Client: What chemical problem does this site on a bacterial helix-turn-helix transcriptional regulator pose?

Consultant: Its helices mix exposed hydrophobic side chains with acidic and basic ones, so a binder must cover greasy surface while accommodating nearby charges. All structures and changes in binding discussed here are computed, and none has been checked by measurement.

Client: The target sequence is: MMKPSKIRERYAEQLVANFDSKFFKVLSEPVRVQILKFLILNGSSDIGSIAQALPQDRSVISRHLKFMHEAEILSCEKVSRNVYYDVNAGAIREKLESIAVSIAKCMAECGPCAR

The starting parent sequence, a 71-residue minibinder, is: SMTVEEKIAAFEEKKSLLQTLKSNMEEFYNVLTGPSNRGKKAEVKRIIDLINEVLSGLQDPIDMLEDILAS

In silico complex, binder last:
């Protein structure tokens, strides 16, 4: 029979593992937060417009945009021959809601840890 | 596998990152003015509210793990 502290530790470990690591990896880079700022203020934009607003070179910005799109933080749309990025606000809300739900579930399940 | 201290540090790191995002979103909220930005302003507000909910919730597993260290 596991001690209550060991059961609680296991649930905390599962909670950490269930966090969307790509979402938090976006947050860990100041450049990516600046990209979010630009897109919130300016709306859907191509890479040239984004890169003009930031000090990093175009190739660095492109790599960040690709990662942020793979993480579902940004949407990507072709309009004619151009590719535009925008903030995927719905996905951001869903990720935050999922994290909040996961915390609540973990704490509720950890309460009766005497099994 | 992570130690209890390392798990606490992982949760504290997530809290710190979300606090930084919250600060940036609050700045965006304040600069989004006028009727053309009403939708964006409301969307930014919903994100801020969710960040606050997550930040408040993250203290619970930290407290639980700190109790383990104290026992």
């Amino acid at each position: 029979m596991m001690k209550p502290s060991k059961i609680r530790e296991r649930y905390a470990e599962q909670l950490v593992a269930n966090f969307d690591s790509k979402f938090f990896k976006v947050l860990s880079e100041p450049v990516r937060v600046q990209i979010l700022k630009f897109l919130i203020l300016n709306g859907s934009s191509d890479i040239g417009s984004i890169a003009q607003a930031l000090p990093q070179d175009r190739s660095v910005i492109s790599r960040h945009l690709k990662f942020m799109h793979e993480a579902e933080i940004l949407s990507c749309e072709k309009v004619s021959r151009n590719v535009y990025y925008d903030v995927n606000a719905g996905a951001i809300r869903e990720k935050l809601e999922s994290i909040a739900v996961s915390i609540a579930k973990c704490m509720a399940e950890c309460g009766p840890c005497a099994r | 596998s992570m130690t209890v201290e390392e798990k606490i540090a992982a949760f504290e790191e997530k809290k710190s990152l979300l606090q930084t995002l919250k600060s940036n979103m609050e700045e965006f909220y304040n600069v989004l003015t006028g009727p053309s930005n009403r939708g964006k302003k409301a969307e930014v507000k919903r994100i801020i509210d969710l960040i606050n909910e997550v930040l408040s919730g993250l203290q619970d597993p930290i407290d639980m793990l700190e109790d383990i260290l104290a026992s």

What does N24D+E53Y do? Binder Asn24 rests on target Val33, and binder Glu53 on target Ala100.

Consultant: The predicted effect is neutral, so the parent sequence stays. Asp24 only grazes Val33, while Tyr53 still meets Ala100, its ring finding no additional partner.

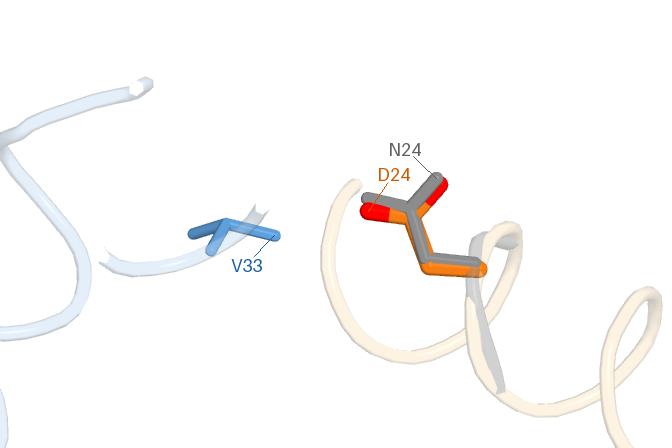
N24D near target Val33, with the old side chain gray, the new one orange and target residues blue. In every panel, a dashed line is a polar contact in that particular model; the description keeps to bonds found in a majority of the models.

Client: And I47Q+I68V? Ile47 lies against target Ile92, and Ile68 against target Ser5 and Glu9.

Consultant: The predicted effect is negative. Gln47 keeps Ile92 and hydrogen-bonds to the target's Ala89 backbone, while Val68 loses Glu9. The bond may not repay the reduced hydrophobic coverage.

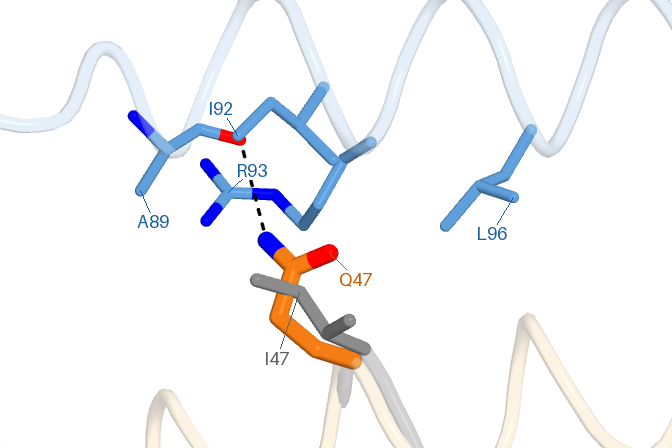
I47Q with target Ala89, Ile92, Arg93 and Leu96.

Client: What about L21P+L50M? Leu21 touches target Leu27, and Leu50 spans target Arg93, Leu96 and Glu97.

Consultant: This pair has a negative predicted effect. Both positions keep their partners, but nearby packing rearranges. Proline lacks the backbone NH a helix needs, making it the likelier culprit.

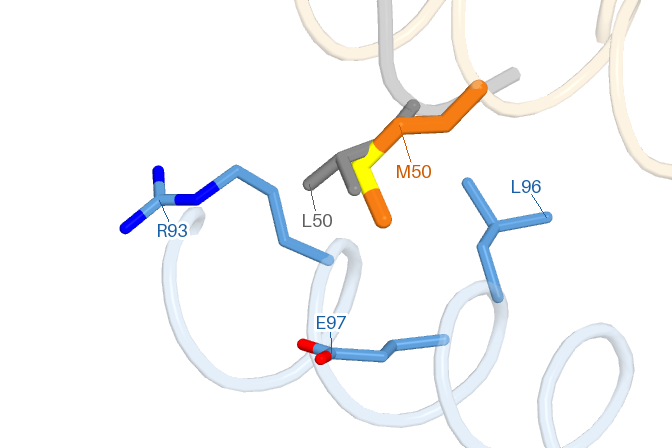
L50M with target Arg93, Leu96 and Glu97.

Client: In K7M+V54I, Lys7 starts with salt bridges to target Glu9 and Glu13, and Val54 sits on target Leu96, Ile99 and Ala100.

Consultant: The predicted effect is positive, and this becomes the parent sequence. Met7 lies along both glutamates and reaches target Ala12 and Val16, while Ile54 adds bulk against the same partners. Extra hydrophobic burial probably outweighs the exposed salt bridges, though neither substitution can be credited alone.

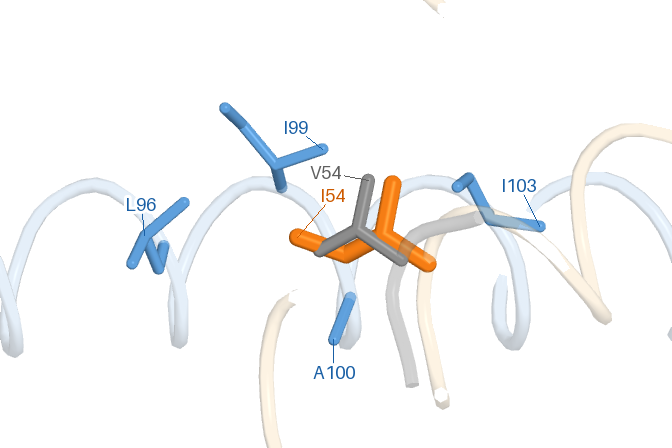
V54I with target Leu96, Ile99, Ala100 and Ile103.

Client: What if M7F replaces that methionine, which covers target Glu9, Ala12, Glu13 and Val16?

Consultant: The predicted effect is strongly negative. The binder shifts, Phe7 loses Glu9, and binder Met2 and Val4 lose contacts too. A rigid ring seems unable to follow the surface as methionine does.

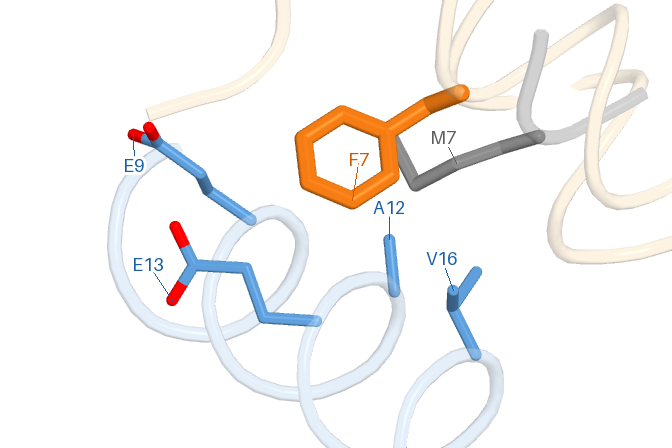
M7F with target Glu9, Ala12, Glu13 and Val16.

Client: How about K14G+E27D? Lys14 leans on target Phe19 and Phe24, and Glu27 pairs with target Lys37.

Consultant: The predicted effect is neutral. Gly14 scarcely reaches Phe19, and the shorter Asp27 loses the salt bridge. New packing by binder Phe28 and Leu32 may compensate.

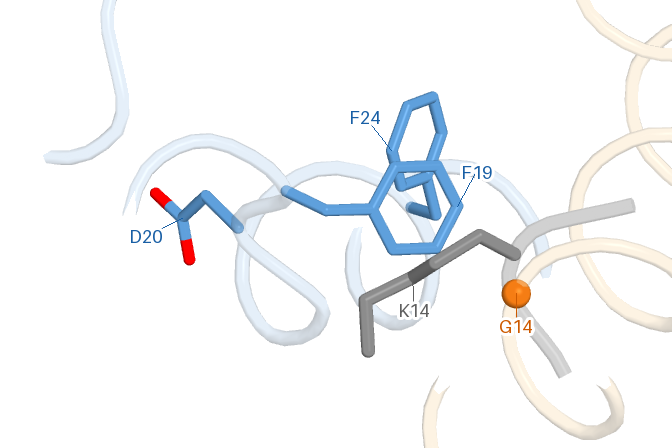
K14G with target Phe19, Asp20 and Phe24.

Client: And F11Y+K40R? Phe11 covers target Leu15, Val16 and Phe19, while Lys40 hydrogen-bonds to the target's Ile40 backbone.

Consultant: Again the predicted effect is neutral. Tyr11 trades Phe19 for target Ala12, bonding to its backbone, and Arg40 adds a bond to the target's Leu41 backbone. Such bonds may merely replace those to water.

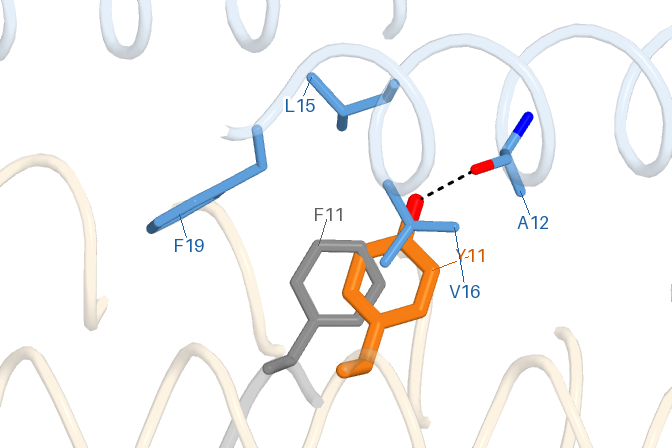
F11Y with target Ala12, Leu15, Val16 and Phe19.

Client: What happens with L17V+L65F? Leu17 contacts target Phe24, Leu27 and Ser28, and Leu65 contacts target Ala12.

Consultant: A large negative effect is predicted. Val17 retains only Phe24, while Phe65 extends to target Glu9. Valine's shorter reach and weaker helix preference could be responsible, as could crowding by the ring.

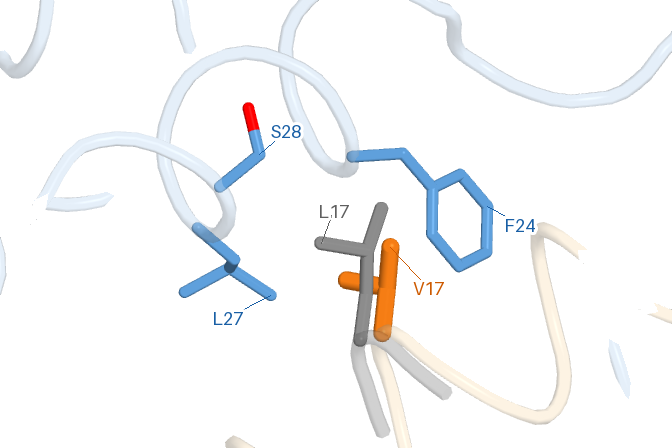
L17V with target Phe24, Leu27 and Ser28.

Client: And L18Y alone, where Leu18 meets target Phe24?

Consultant: Its predicted effect is strongly negative. Tyr18 also reaches target Ile99, but binder Leu17 loses target Leu27 and Ser28. The ring probably takes more room than this spot offers.

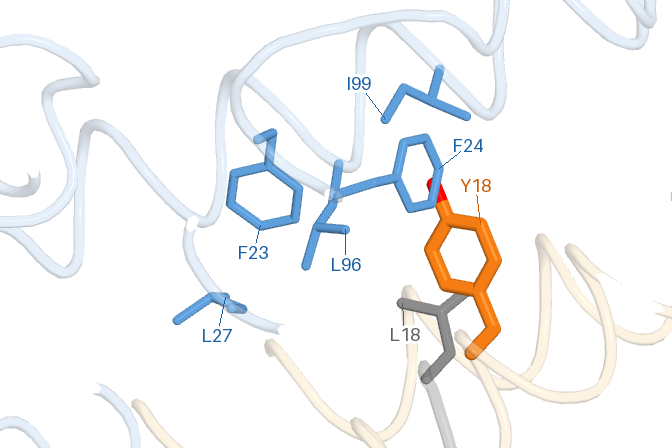
L18Y with target Phe23, Phe24, Leu27, Leu96 and Ile99.

Client: In K45Q+P61V, Lys45 has no lasting target contact, and Pro61 touches target Leu15 and Met107.

Consultant: The predicted effect is positive, so both enter the parent sequence. Gln45 stays clear of the target and Val61 keeps the same partners, so contacts do not explain the gain. Removing proline may steady the second helix.

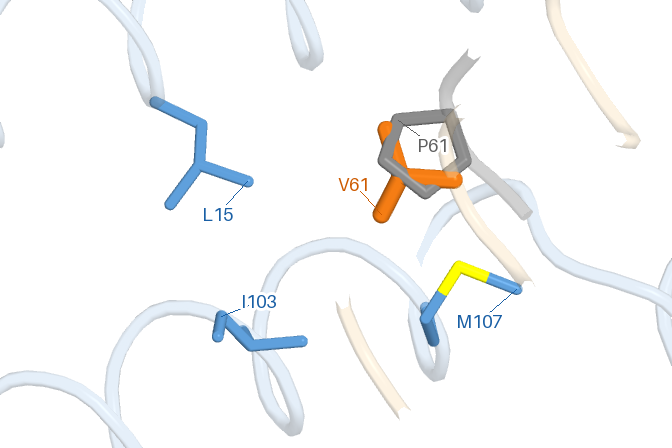
P61V with target Leu15, Ile103 and Met107.

Client: What does L18A do to that same leucine against target Phe24?

Consultant: Here the predicted effect is positive, and Ala18 joins the parent sequence. It still touches Phe24, while binder Lys14 moves onto target Val16 and hydrogen-bonds to target Ser21. Alanine beats leucine, which beats tyrosine, suggesting that a small side chain lets the helix settle.

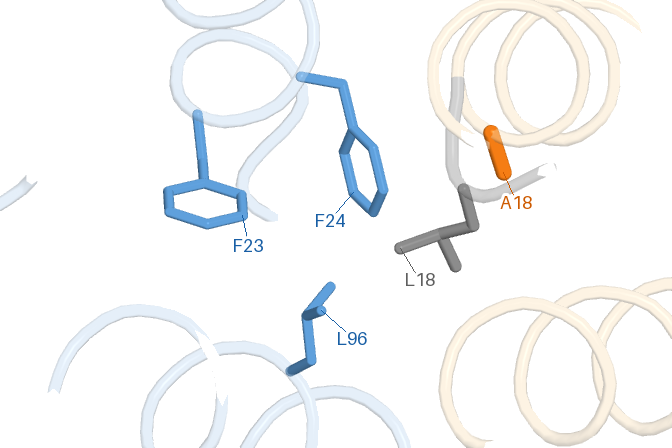
L18A with target Phe23, Phe24 and Leu96.

Client: E43K reverses a charge. Glu43 touches target Ala89 and forms a salt bridge with target Arg93.

Consultant: The predicted effect is neutral. Lys43 holds no steady contact, so that bridge appears to contribute little, perhaps because water competes for it.

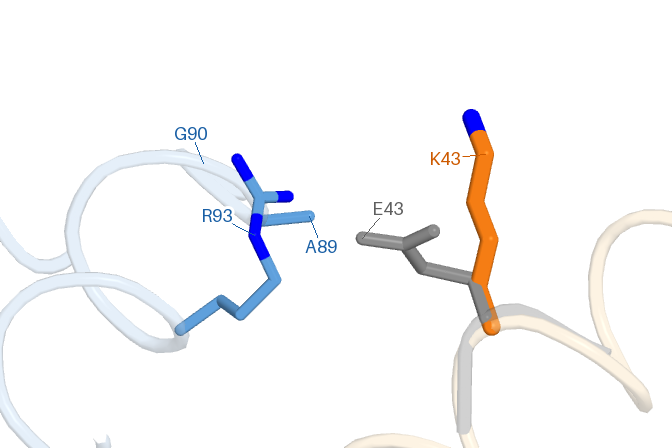
E43K with target Ala89, Gly90 and Arg93.

Client: What about F28E+I54N? Phe28 covers target Val33, Leu36, Lys37 and Ile40. Ile54 now contacts target Phe19, Leu96, Ile99, Ala100 and Ile103.

Consultant: The prediction is a large negative effect. The binder moves, leaving Glu28 just brushing target Pro4, and Asn54 against target Phe19 and Phe24. Both substitutions put polar groups on hydrophobic patches, where shedding water is probably costly.

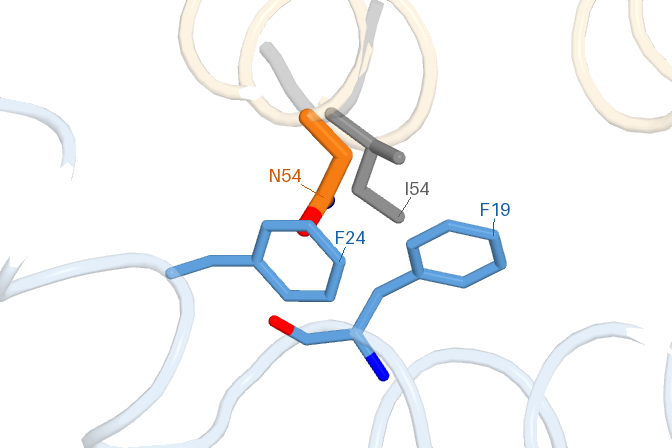
I54N with target Phe19 and Phe24, the old binder overlaid on the new pose.

Client: And L50H+L65I? Leu50 lies across target Arg93, Leu96 and Glu97, with Leu65 on target Ala12.

Consultant: The predicted effect is negative, although both keep their partners. Polar histidine may suit Leu96 poorly, or beta-branched isoleucine may fit the helix less well. Contacts cannot settle which.

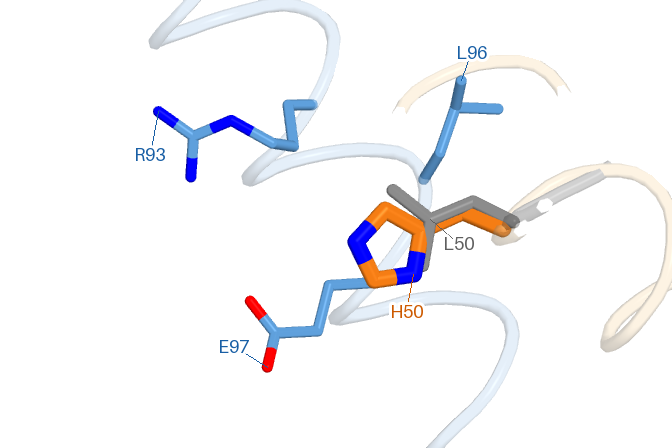
L50H with target Arg93, Leu96 and Glu97.

Client: How does N24L+E53Q fare? Asn24 touches target Val33, and Glu53 now only skims target Ala100.

Consultant: Its predicted effect is neutral. Leu24 spreads onto target Leu36, Lys37 and Ile40, while Gln53 stays peripheral. Losses elsewhere, including binder Met7 on target Val16, may cancel the added packing.

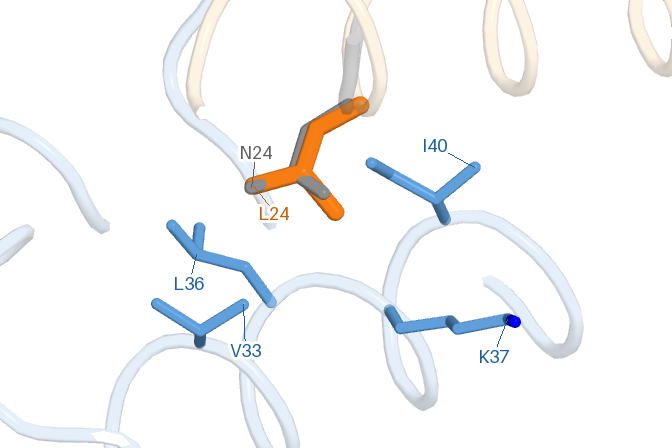
N24L with target Val33, Leu36, Lys37 and Ile40, the old binder overlaid on the new pose.

Client: And S1A+K40M? Ser1 hardly touches target Glu13, and Lys40 bonds to the target's Ile40 backbone.

Consultant: A neutral effect is predicted. Ala1 remains marginal, and Met40 rests against Ile40 without the hydrogen bond, which therefore seems dispensable.

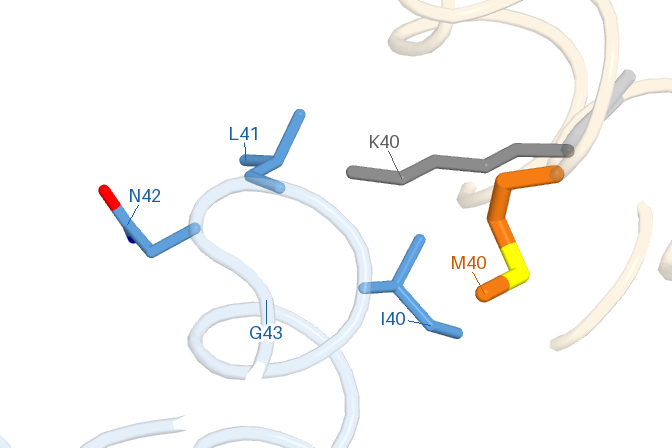
K40M with target Ile40, Leu41, Asn42 and Gly43.

Client: In T20V+F28M, Thr20 grazes target Ser28, and Phe28 covers target Val33, Leu36, Lys37 and Ile40.

Consultant: The predicted effect is neutral. Val20 sits closer on Ser28, and Met28 keeps all but Lys37. That patch apparently accepts a hydrophobic side chain without a ring.

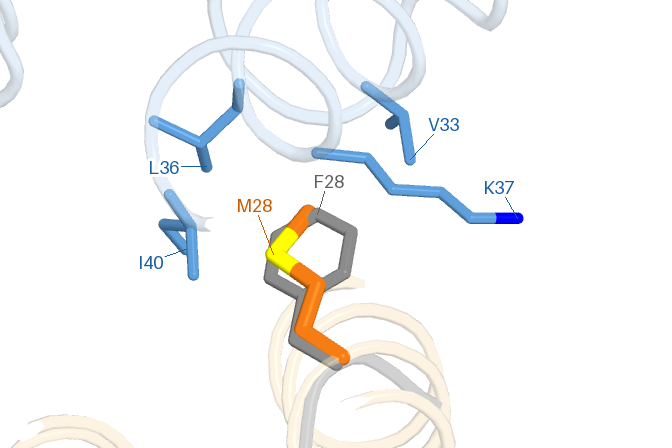
F28M with target Val33, Leu36, Lys37 and Ile40.

Client: What about F11R+A18L? Phe11 now sits on target Ala12, Leu15 and Val16, and Ala18 on target Phe24.

Consultant: The predicted effect is strongly negative, and no reliable binding arrangement emerges, so new contacts cannot be described. Earlier parent sequences accommodated Leu18, so the main suspect is arginine's charge on a hydrophobic patch.

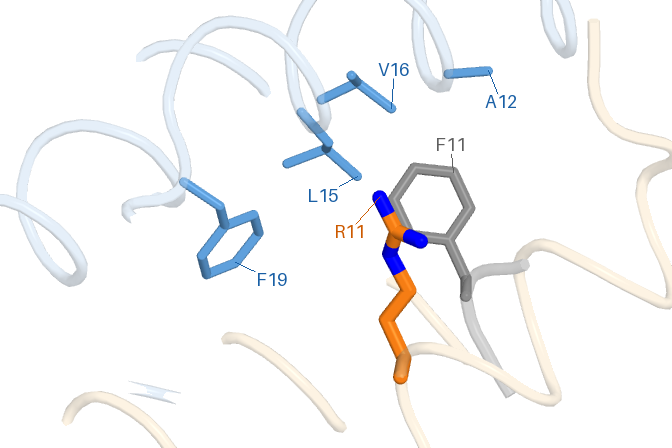
F11R with target Ala12, Leu15, Val16 and Phe19.

Client: And K14Y+K40R? Lys14 lies on target Val16 and Phe19 and bonds to target Ser21, while Lys40 bonds to the target's Ile40 backbone.

Consultant: This design has a neutral predicted effect. Tyr14 keeps those neighbors but bonds to the Val16 backbone instead, and Arg40 again adds the target's Leu41 backbone. Both positions seem permissive.

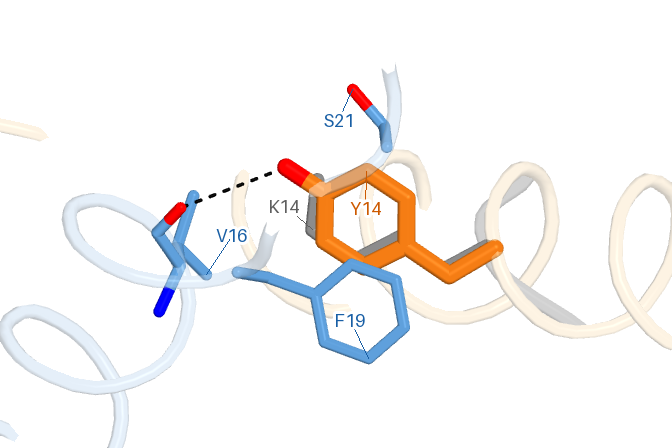
K14Y with target Val16, Phe19 and Ser21.

Client: Which design is best overall?

Consultant: The one carrying K7M+L18A+K45Q+V54I+P61V. Its predicted improvement over the start is large, and its interface is modelled with confidence. Its sequence is: SMTVEEMIAAFEEKKSLAQTLKSNMEEFYNVLTGPSNRGKKAEVQRIIDLINEILSGLQDVIDMLEDILAS

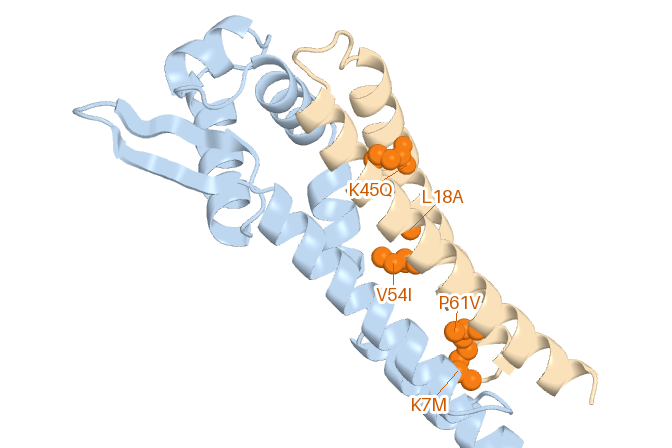
The final complex, with the target pale blue, the binder pale orange and side chains that differ from the start as orange spheres.

Client: So what does this target want from a binder?

Consultant: The predictions favor hydrophobic side chains sized to fit, along both binder helices. On the first, that means flexible Met7 and aromatic Phe11 or Tyr11 over target Ala12 and Val16. It also means Leu17, Leu21 and a small Ala18 around target Phe24, and Phe28 or Met28 over target Val33, Leu36 and Ile40. On the second, they favor Leu50 and Ile54 around target Leu96, Val61 at target Met107 alongside outward-facing Gln45, and Leu65 at target Ala12. Much of this rests on paired substitutions, so individual credit is uncertain.

Binder positions 14, 24, 40, 43 and 53 look tolerant, and the salt bridges and extra hydrogen bonds tested bring little predicted benefit. The predictions argue against rings at 7 and 18, and probably against proline within a helix, charge at 11 or 28, and polar side chains at 47, 50 or 54.